# Side-chain edits at a nanobody interface with a grass zinc-binding domain protein

A surface that mixes hydrophobic side chains with arginines poses a chemical problem: a binder must cover the nonpolar parts without stranding the charges beside them. Such a site, formed by helices and flanking loops, was addressed here on a reverse transcriptase zinc-binding domain-containing protein from the PACMAD clade of grasses. All structures and binding outcomes were computed, and none was measured.

Target sequence: MECQTSISGDASSGQYSSKSTYDMLFLGSTSFGAFERVWKSWAPSKCSFFLWLAMHSRCWTADRLAKRGLPHPIACPLCDQEEETIQHLLISCVFARQFWYLLLRRSGLPNLSPDNALCSLKDWWSRAVEKVPRDLQSGFNSLVILGAWSLWRHRNDCVFNGRSPSLASVLTLAGDELRMWCLAGAKRLNLLSAVVFVFDPG

Starting nanobody (VHH): EVQLVESGGGVVQPGGSLRLSCVASRITFEYSIFAWYRQTPGNQRDWLATIYEGGRSDYADSVKGRFTVSRDNAKNTVYLQMNSLRPEDTALYYCRDMEYDYWGQGTLVTVSS

Modelled complex:
């Protein structure tokens, strides 16, 4: 049913597809797929905008505050292991990796959670979505936006309200957001979230 | 109440090996995620490894290839196998339950010639 892109083939093999032709037109570091995932997935506008800023490393994390000479934490407020950048906060941070595992476990997808080999939200997202069943991909994209938004909210709570980082707390935030998004009409996310109740045995 | 009890620490020469144990009580062990940390004097606790309920593991670069985390659900125990130990591995080692945010008391590892 789907048009196959030959990974082993190149233009010299004589095999072409609409995806292969499209990739040639957008050579280099073009983020067209990432743009579509952010803006065409169901999410509140503020969350989509946050993700767009995050993918361009434009969120006000400690590294950006340092460049402006502003007061900033020395280490990541969630893991306390490394300097905070937005890519660290959302993907490579050990707290973030544990959060993604637990969130995706609720949807039956724990094996898609990021590991320490990838340092970029964009790279992880584009690889992970290809492994999701096609009928669930739309909901998965919304869940990625929701998860990243929940990490950002929890990070801000730790920085501005003095809270200690807590996986239980950020999972509660994510669960509350999930319910609100589904009530507001995120039907594809709602389809994916049906697995969440099966996974939570307690 | 959750309790975590580490054991297996001791004094060992450089290049030696130790296996640390962390026994968890009164939790649903097989669903929990556990991590190992260590702390040297005057420093923050450093994350070393995470073991997920499915057996997947994740390591800090500083210990990758030398340390192995594992779990035995039948014994409610998490292990940290430490090989090729170096003096800079001298620290207090902690087990942490990541889902309930509990820490053990720690077990001391001293690596000295």
């Amino acid at each position: 049913m789907e048009c196959q892109t030959s990974i082993s083939g190149d233009a010299s093999s004589g095999q072409y597809s609409s995806k292969s032709t499209y990739d040639m037109l957008f050579l280099g570091s073009t983020s067209f797929g990432a743009f579509e995932r952010v803006w065409k997935s169901w999410a509140p506008s503020k969350c989509s905008f946050f993700l767009w800023l995050a993918m361009h490393s434009r969120c006000w994390t400690a590294d950006r505050l340092a460049k402006r000479g502003l007061p900033h934490p020395i280490a990541c407020p969630l893991c306390d292991q490394e300097e905070e950048t937005i890519q660290h906060l959302l993907i490579s941070c050990v707290f973030a990796r544990q959060f993604w595992y637990l969130l995706l476990r609720r949807s039956g997808l724990p094996n898609l959670s990021p590991d320490n080999a990838l340092c970029s939200l964009k790279d992880w997202w584009s690889r992970a979505v290809e492994k999701v069943p096609r009928d669930l991909q739309s909901g998965f994209n919304s869940l990625v936006i929701l998860g990243a938004w929940s990490l950002w909210r929890h990070r801000n709570d730790c920085v501005f309200n003095g809270r200690s980082p807590s996986l239980a707390s950020v999972l509660t935030l994510a669960g509350d957001e999930l319910r609100m998004w589904c009530l507001a009409g995120a039907k594809r996310l709602n389809l994916l979230s049906a697995v969440v109740f099966v996974f939570d045995p307690g | 109440e959750v309790q975590l009890v580490e054991s297996g620490g001791g004094v060992v020469q450089p290049g030696g090996s130790l296996r640390l144990s962390c026994v968890a009580s009164r939790i649903t062990f097989e669903y929990s995620i556990f991590a190992w940390y260590r702390q040297t004097p005057g420093n923050q606790r450093d994350w070393l490894a995470t073991i997920y309920e499915g057996g997947r593991s994740d390591y800090a670069d500083s210990v990758k290839g030398r340390f192995t985390v594992s779990r035995d659900n039948a014994k409610n125990t998490v292990y940290l196998q430490m090989n090729s130990l170096r003096p800079e591995d001298t620290a207090l080692y902690y087990c942490r339950d990541m889902e309930y945010d509990y820490w053990g008391q720690g077990t001391l590892v001293t690596v000295s010639s």

Residues were numbered sequentially along each chain, without an antibody numbering scheme. A script chose the binder edits, and each variant was built on and compared with the working design, the best obtained up to that point.

(1) The p.Arg56Asn, p.Tyr59Asn (both CDR2) and p.Met98Leu (CDR3) variant was predicted to underperform the starting design by a wide margin. Arg56 had hydrogen-bonded to target Ser113 and the Pro114 backbone, and the Tyr59 backbone to target Asn116; neither asparagine held a stable contact. Leu98 kept methionine's contact with target Gln98 but lost Leu167, and the framework released target Gln81. Asparagine was plausibly too short to replace Arg56.

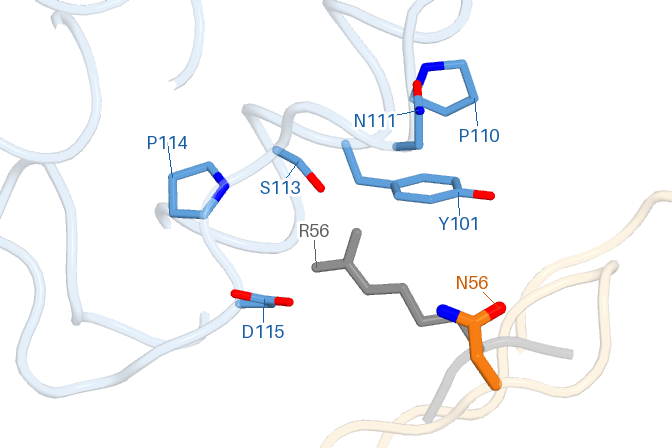
The p.Arg56Asn edit near target Ser113, Pro114 and Asp115, with the old side chain gray, the new one orange and target residues blue. The close-ups each come from a single predicted structure, whose polar contacts are dashed; the discussion ignores those that don't recur across predictions.

(2) Binding was evaluated for p.Thr28Asp, p.Ser32Leu (both CDR1) and p.Glu53Pro (CDR2), which together hurt predicted binding severely. The complex could not be modelled reliably. Glu53 had formed a hydrogen bond to target Tyr101 and a salt bridge with Arg105, neither of which a proline side chain can supply, while Thr28 and Ser32 had made no lasting contact. The responsible edit could not be identified.

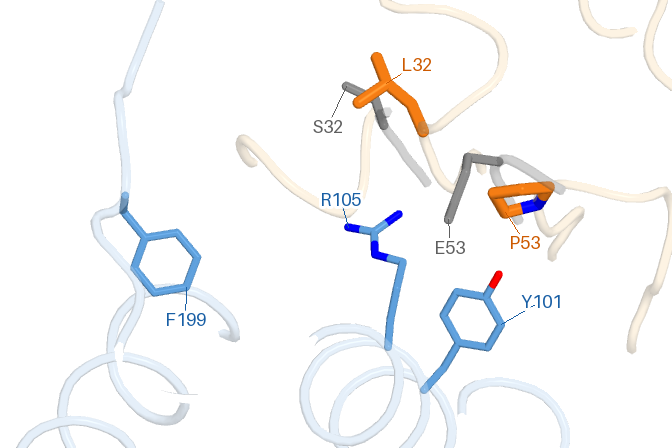
The p.Glu53Pro and p.Ser32Leu edits with target Tyr101, Arg105 and Phe199.

(3) Against the working design, p.Tyr31Ser (CDR1), p.Tyr52Arg and p.Asp58Arg (both CDR2) were predicted to leave a far poorer binder. No dependable placement emerged. The Tyr31 backbone had bonded to target Arg105, Tyr52 had rested against Gln98 and Tyr101, and Asp58 had paired with Arg97. Two added positive charges may have been repelled by this arginine-bearing face.

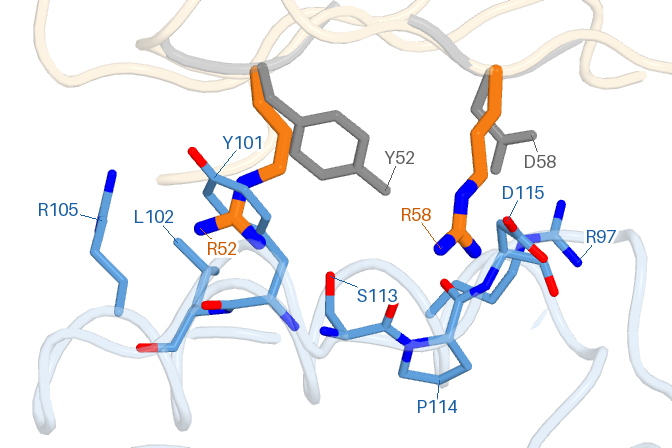
The p.Tyr52Arg and p.Asp58Arg edits, laid onto the earlier pose, with target Arg97, Tyr101 and Arg105.

(4) The p.Ala35His (CDR1), p.Thr50Pro and p.Arg56Leu (both CDR2) variant seemed, by computation, to bind much less strongly than the working design. Its orientation remained uncertain. Ala35 had grazed target Gln98 and Thr50 had hydrogen-bonded to it, so histidine may have crowded a spot where proline also removed a hydroxyl. Leucine could not reproduce the hydrogen bonds from Arg56 to the target's Ser113 loop.

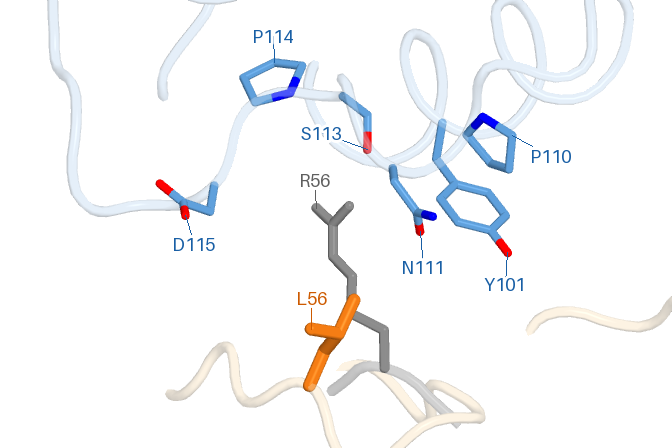
The p.Arg56Leu edit, laid onto the earlier pose, with target Ser113, Pro114 and Asp115.

(5) The p.Tyr31Glu (CDR1) and p.Glu53Pro (CDR2) variant outperformed the working design in predicted binding and replaced it. Glu31 kept the backbone hydrogen bond to target Arg105, while Pro53 gave up glutamate's polar contacts but still lay against Tyr101. As the binder shifted, Glu99 gained a salt bridge with target Arg106, Tyr52 bonded to the Gln98 backbone and Asp58 met Val94, although hydrogen bonds to Gln81 and Ser113 were lost. Proline at 53 was therefore tolerable and could not alone explain variant 2.

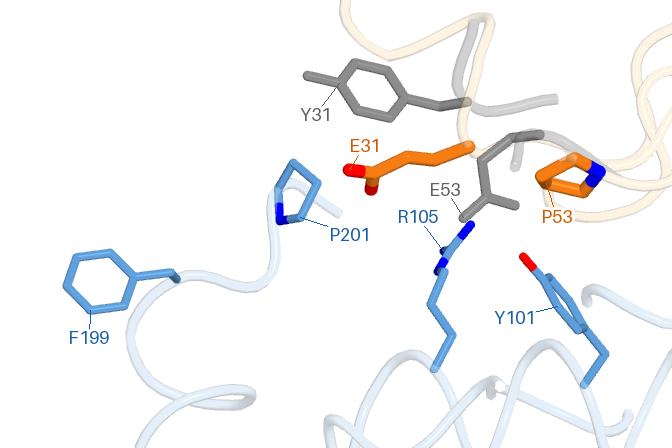
The p.Glu53Pro and p.Tyr31Glu edits with target Tyr101, Arg105, Phe199 and Pro201.

(6) Evaluated together, p.Glu31Asp, p.Ile33Thr (both CDR1) and p.Thr50Phe (CDR2) greatly hurt predicted binding. No trustworthy complex was obtained. Ile33 had covered target Gln98, Tyr101 and Leu102, a largely nonpolar patch that threonine probably suited less well. Phenylalanine replaced the Thr50 hydroxyl, a partner of target Gln98, with a bulky ring. Aspartate could in principle have kept the backbone bond from position 31 to target Arg105.

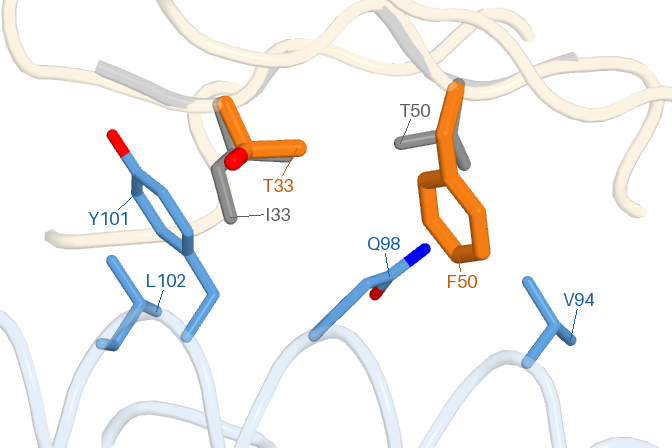
The p.Thr50Phe and p.Ile33Thr edits, laid onto the earlier pose, with target Val94, Gln98, Tyr101 and Leu102.

(7) Relative to the working design, p.Ile33Leu (CDR1), p.Tyr52Trp and p.Pro53Leu (both CDR2) were expected to yield a much poorer binder. The model did not settle on a position. All three original residues had touched target Tyr101, and Tyr52 had also bonded to the Gln98 backbone. Since the replacements remained hydrophobic, altered shape and added bulk were the likelier difficulty.

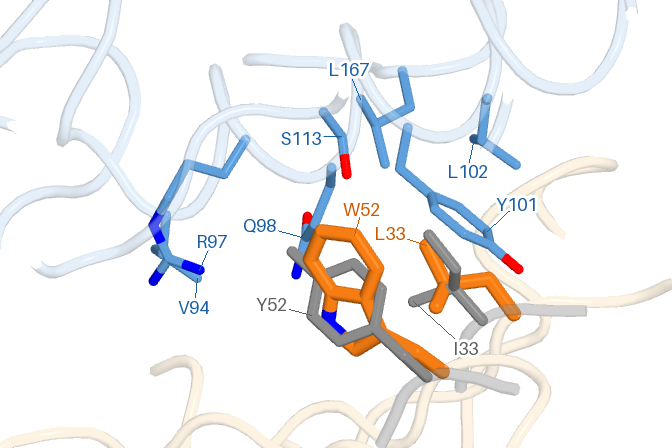
The p.Tyr52Trp and p.Ile33Leu edits with target Gln98, Tyr101 and Leu102.

(8) With p.Ile33Val, p.Phe34Leu (both CDR1) and p.Met98Val (CDR3), the nanobody appeared in the model to bind more strongly, and this became the working design. Val33 retained only target Tyr101, and position 34 had no persistent contact before or after. Val98 touched both target Gln98 and Leu167, where methionine had reached only Leu167. A shift restored hydrogen bonds from Trp47 to target Gln81 and from Arg56 to Ser113, while Trp47 lost nonpolar contact with Gln81, and Thr50 and Tyr52 loosened their hold on Gln98. The smaller side chains may jointly have allowed a better fit.

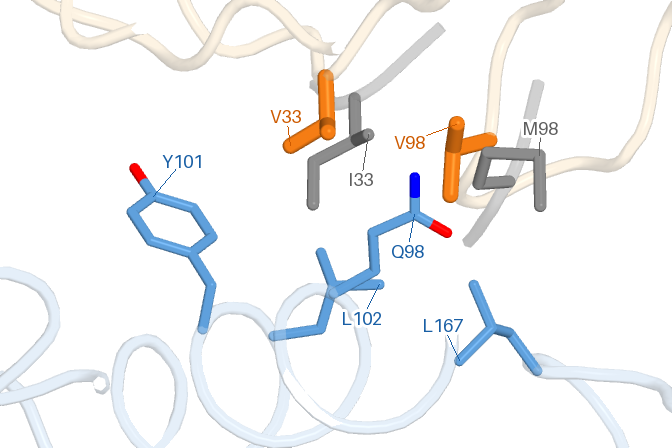
The p.Ile33Val and p.Met98Val edits with target Gln98, Tyr101, Leu102 and Leu167.

(9) Predicted binding of the p.Tyr59Pro (CDR2), p.Val98Lys and p.Glu99Asp (both CDR3) variant fell far short of the working design. No credible arrangement was found. Lysine put a charge where valine had met target Gln98 and Leu167. Glu99 had lain along target Leu102 and paired with Arg105, a reach that the shorter aspartate may have lacked. Tyr59 had only brushed target Asn116, but proline could have distorted its backbone.

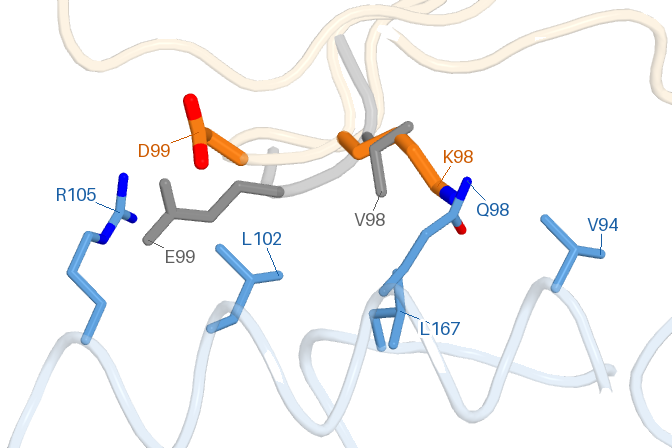
The p.Glu99Asp and p.Val98Lys edits, laid onto the earlier pose, with target Gln98, Leu102, Arg105 and Leu167.

(10) Binding was computed for p.Arg56Phe, p.Tyr59His (both CDR2) and p.Glu99Asp (CDR3), which weakened it greatly. The nanobody docked differently. Position 56 exchanged hydrogen bonds to target Ser113 for contact with Asn156 and Phe160, and position 99 left Leu102 and Arg105 for Trp60 and Arg68. His59 found no regular partner. The move suggested that the long charged side chains had helped to anchor the previous pose.

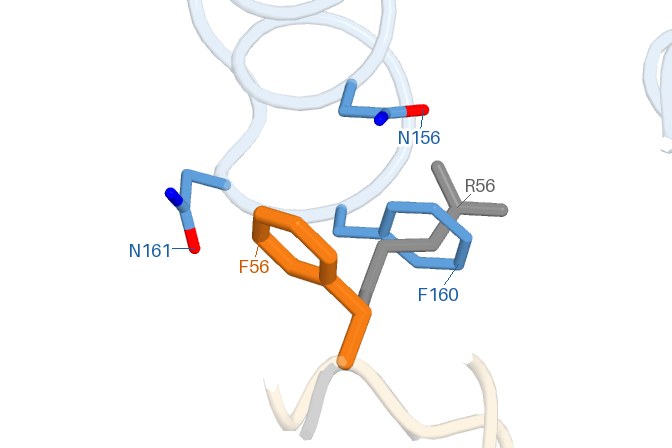
The p.Arg56Phe edit, with the old binder laid onto the new pose, near target Asn156, Phe160 and Asn161.

(11) Compared with the working design, p.Tyr52Leu (CDR2) and p.Glu99Lys (CDR3) were predicted to make a far weaker binder. The pose again changed. Position 52 moved from target Tyr101 to Leu183, while Lys99 only skimmed Trp42, Pro44 and Ala184. Charge reversal opposite target Arg105, together with the loss of an aromatic partner for Tyr101, probably disfavored the original site.

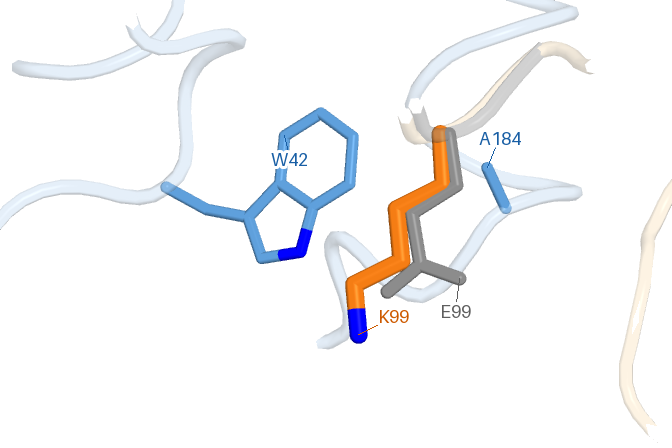
The p.Glu99Lys edit, with the old binder laid onto the new pose, near target Trp42 and Ala184.

(12) The p.Thr28Asn, p.Ser32Met (both CDR1) and p.Asp101Gly (CDR3) variant seemed to bind more strongly in the computed complex and was carried forward as the working design. None of these positions engaged the target steadily, before or after. Elsewhere, Trp47 regained nonpolar contact with target Gln81, Arg56 settled against Asp115, and Glu99 formed a backbone-to-backbone hydrogen bond with Ala168. Direct contacts did not explain the gain, which may have arisen through loop conformation.

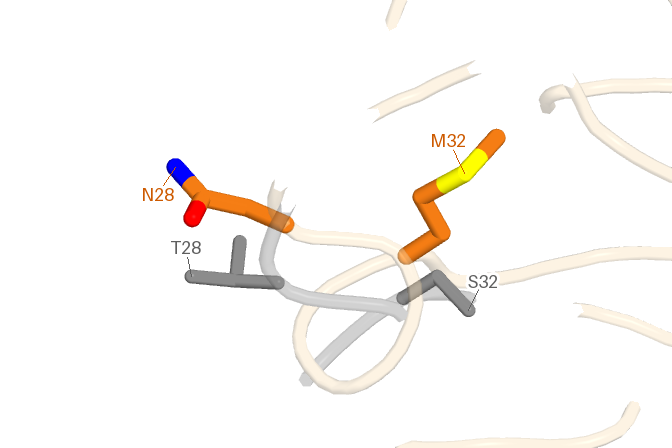
The p.Thr28Asn and p.Ser32Met edits, with no target residue close enough to be drawn.

(13) The p.Glu31Arg (CDR1) and p.Gly55Asn (CDR2) variant roughly paralleled the working design in predicted binding and was not retained. Arg31 preserved the backbone bond to target Arg105, and its salt bridge with Asp200 may have offset the like charge now close to Arg105. Position 55 remained uninvolved. Arg56 traded contact with target Asp115 for a bond to the Ser113 backbone.

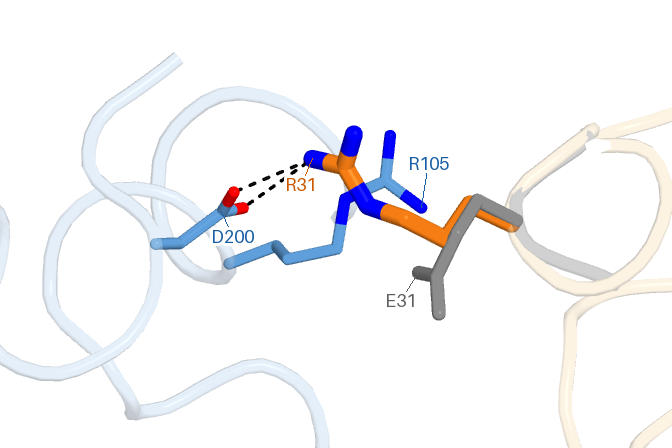
The p.Glu31Arg edit with target Arg105 and Asp200.

(14) When p.Pro53Lys, p.Asp58Asn (both CDR2) and p.Tyr100Asn (CDR3) were evaluated, predicted binding suffered heavily. The binder could not be placed with confidence. Pro53 had leaned on target Tyr101, and Tyr100 had lightly touched Ala168. Neutral asparagine could not keep the salt bridge from Asp58 to target Arg97, and lysine added positive charge near Arg105; either may have contributed.

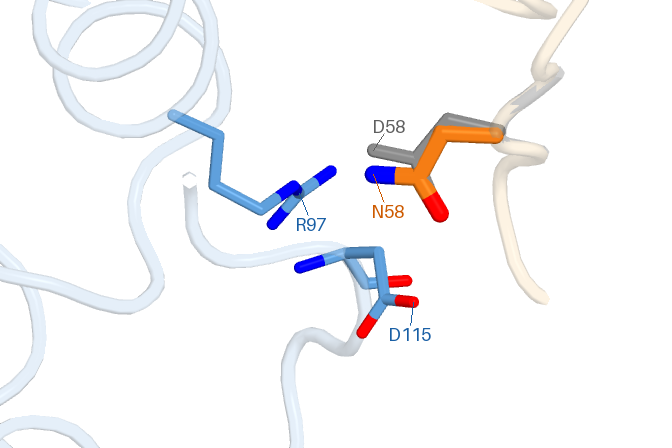
The p.Asp58Asn edit, laid onto the earlier pose, with target Arg97 and Asp115.

(15) Against the working design, p.Ala35Val (CDR1), p.Tyr52Lys and p.Asp58Gln (both CDR2) were predicted to leave a much poorer binder. The geometry was again unresolved. Valine added bulk where Ala35 had just reached target Gln98, lysine removed the ring facing Tyr101, and glutamine lacked the charge that had paired with Arg97. Their separate effects could not be distinguished.

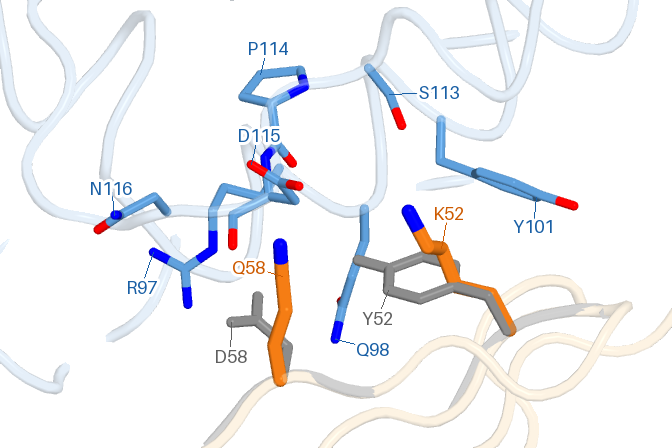
The p.Asp58Gln and p.Tyr52Lys edits, laid onto the earlier pose, with target Arg97, Gln98 and Tyr101.

Variant 12, which accumulated the edits of variants 5 and 8, was the best overall. Its interface was modelled with confidence, and its predicted binding far exceeded that of the starting design.

Final nanobody: EVQLVESGGGVVQPGGSLRLSCVASRINFEEMVLAWYRQTPGNQRDWLATIYPGGRSDYADSVKGRFTVSRDNAKNTVYLQMNSLRPEDTALYYCRDVEYGYWGQGTLVTVSS

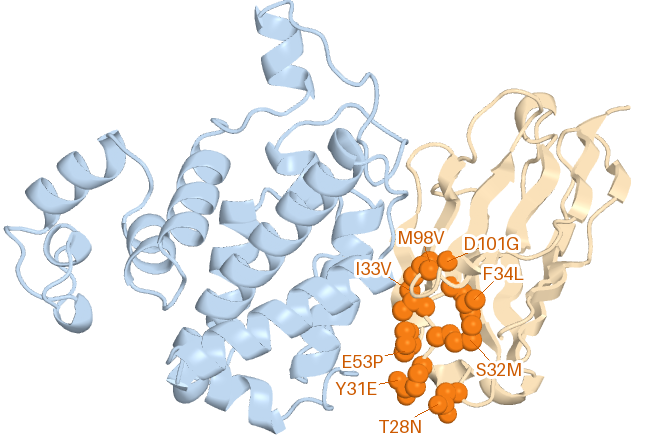
The final complex, with the target pale blue, the binder pale orange and side chains that differ from the start as orange spheres.

Because edits always came in groups, preferences at single positions remained inferences. The predictions favored a close-fitting nonpolar center, with binder Val33, Tyr52 and Pro53 around target Tyr101, Val98 against target Gln98 and Leu167, and the small Thr50 hydrogen-bonding to Gln98. They favored acidic partners for the target's arginines: Asp58 for Arg97, and the longer Glu99 for Arg105 and Arg106. At the edges, binder Arg56 reached the target loop from Ser113 to Asp115, while framework Gln44, Arg45 and Trp47 engaged target Asp80, Gln81 and Val94. Binder position 31 bonded through its backbone and accepted either charge. The changes to avoid, on these predictions, were added bulk at binder positions 35 and 50, replacement of Tyr52 or Arg56, loss of the negative charge at 58, and shortening or charge reversal of Glu99.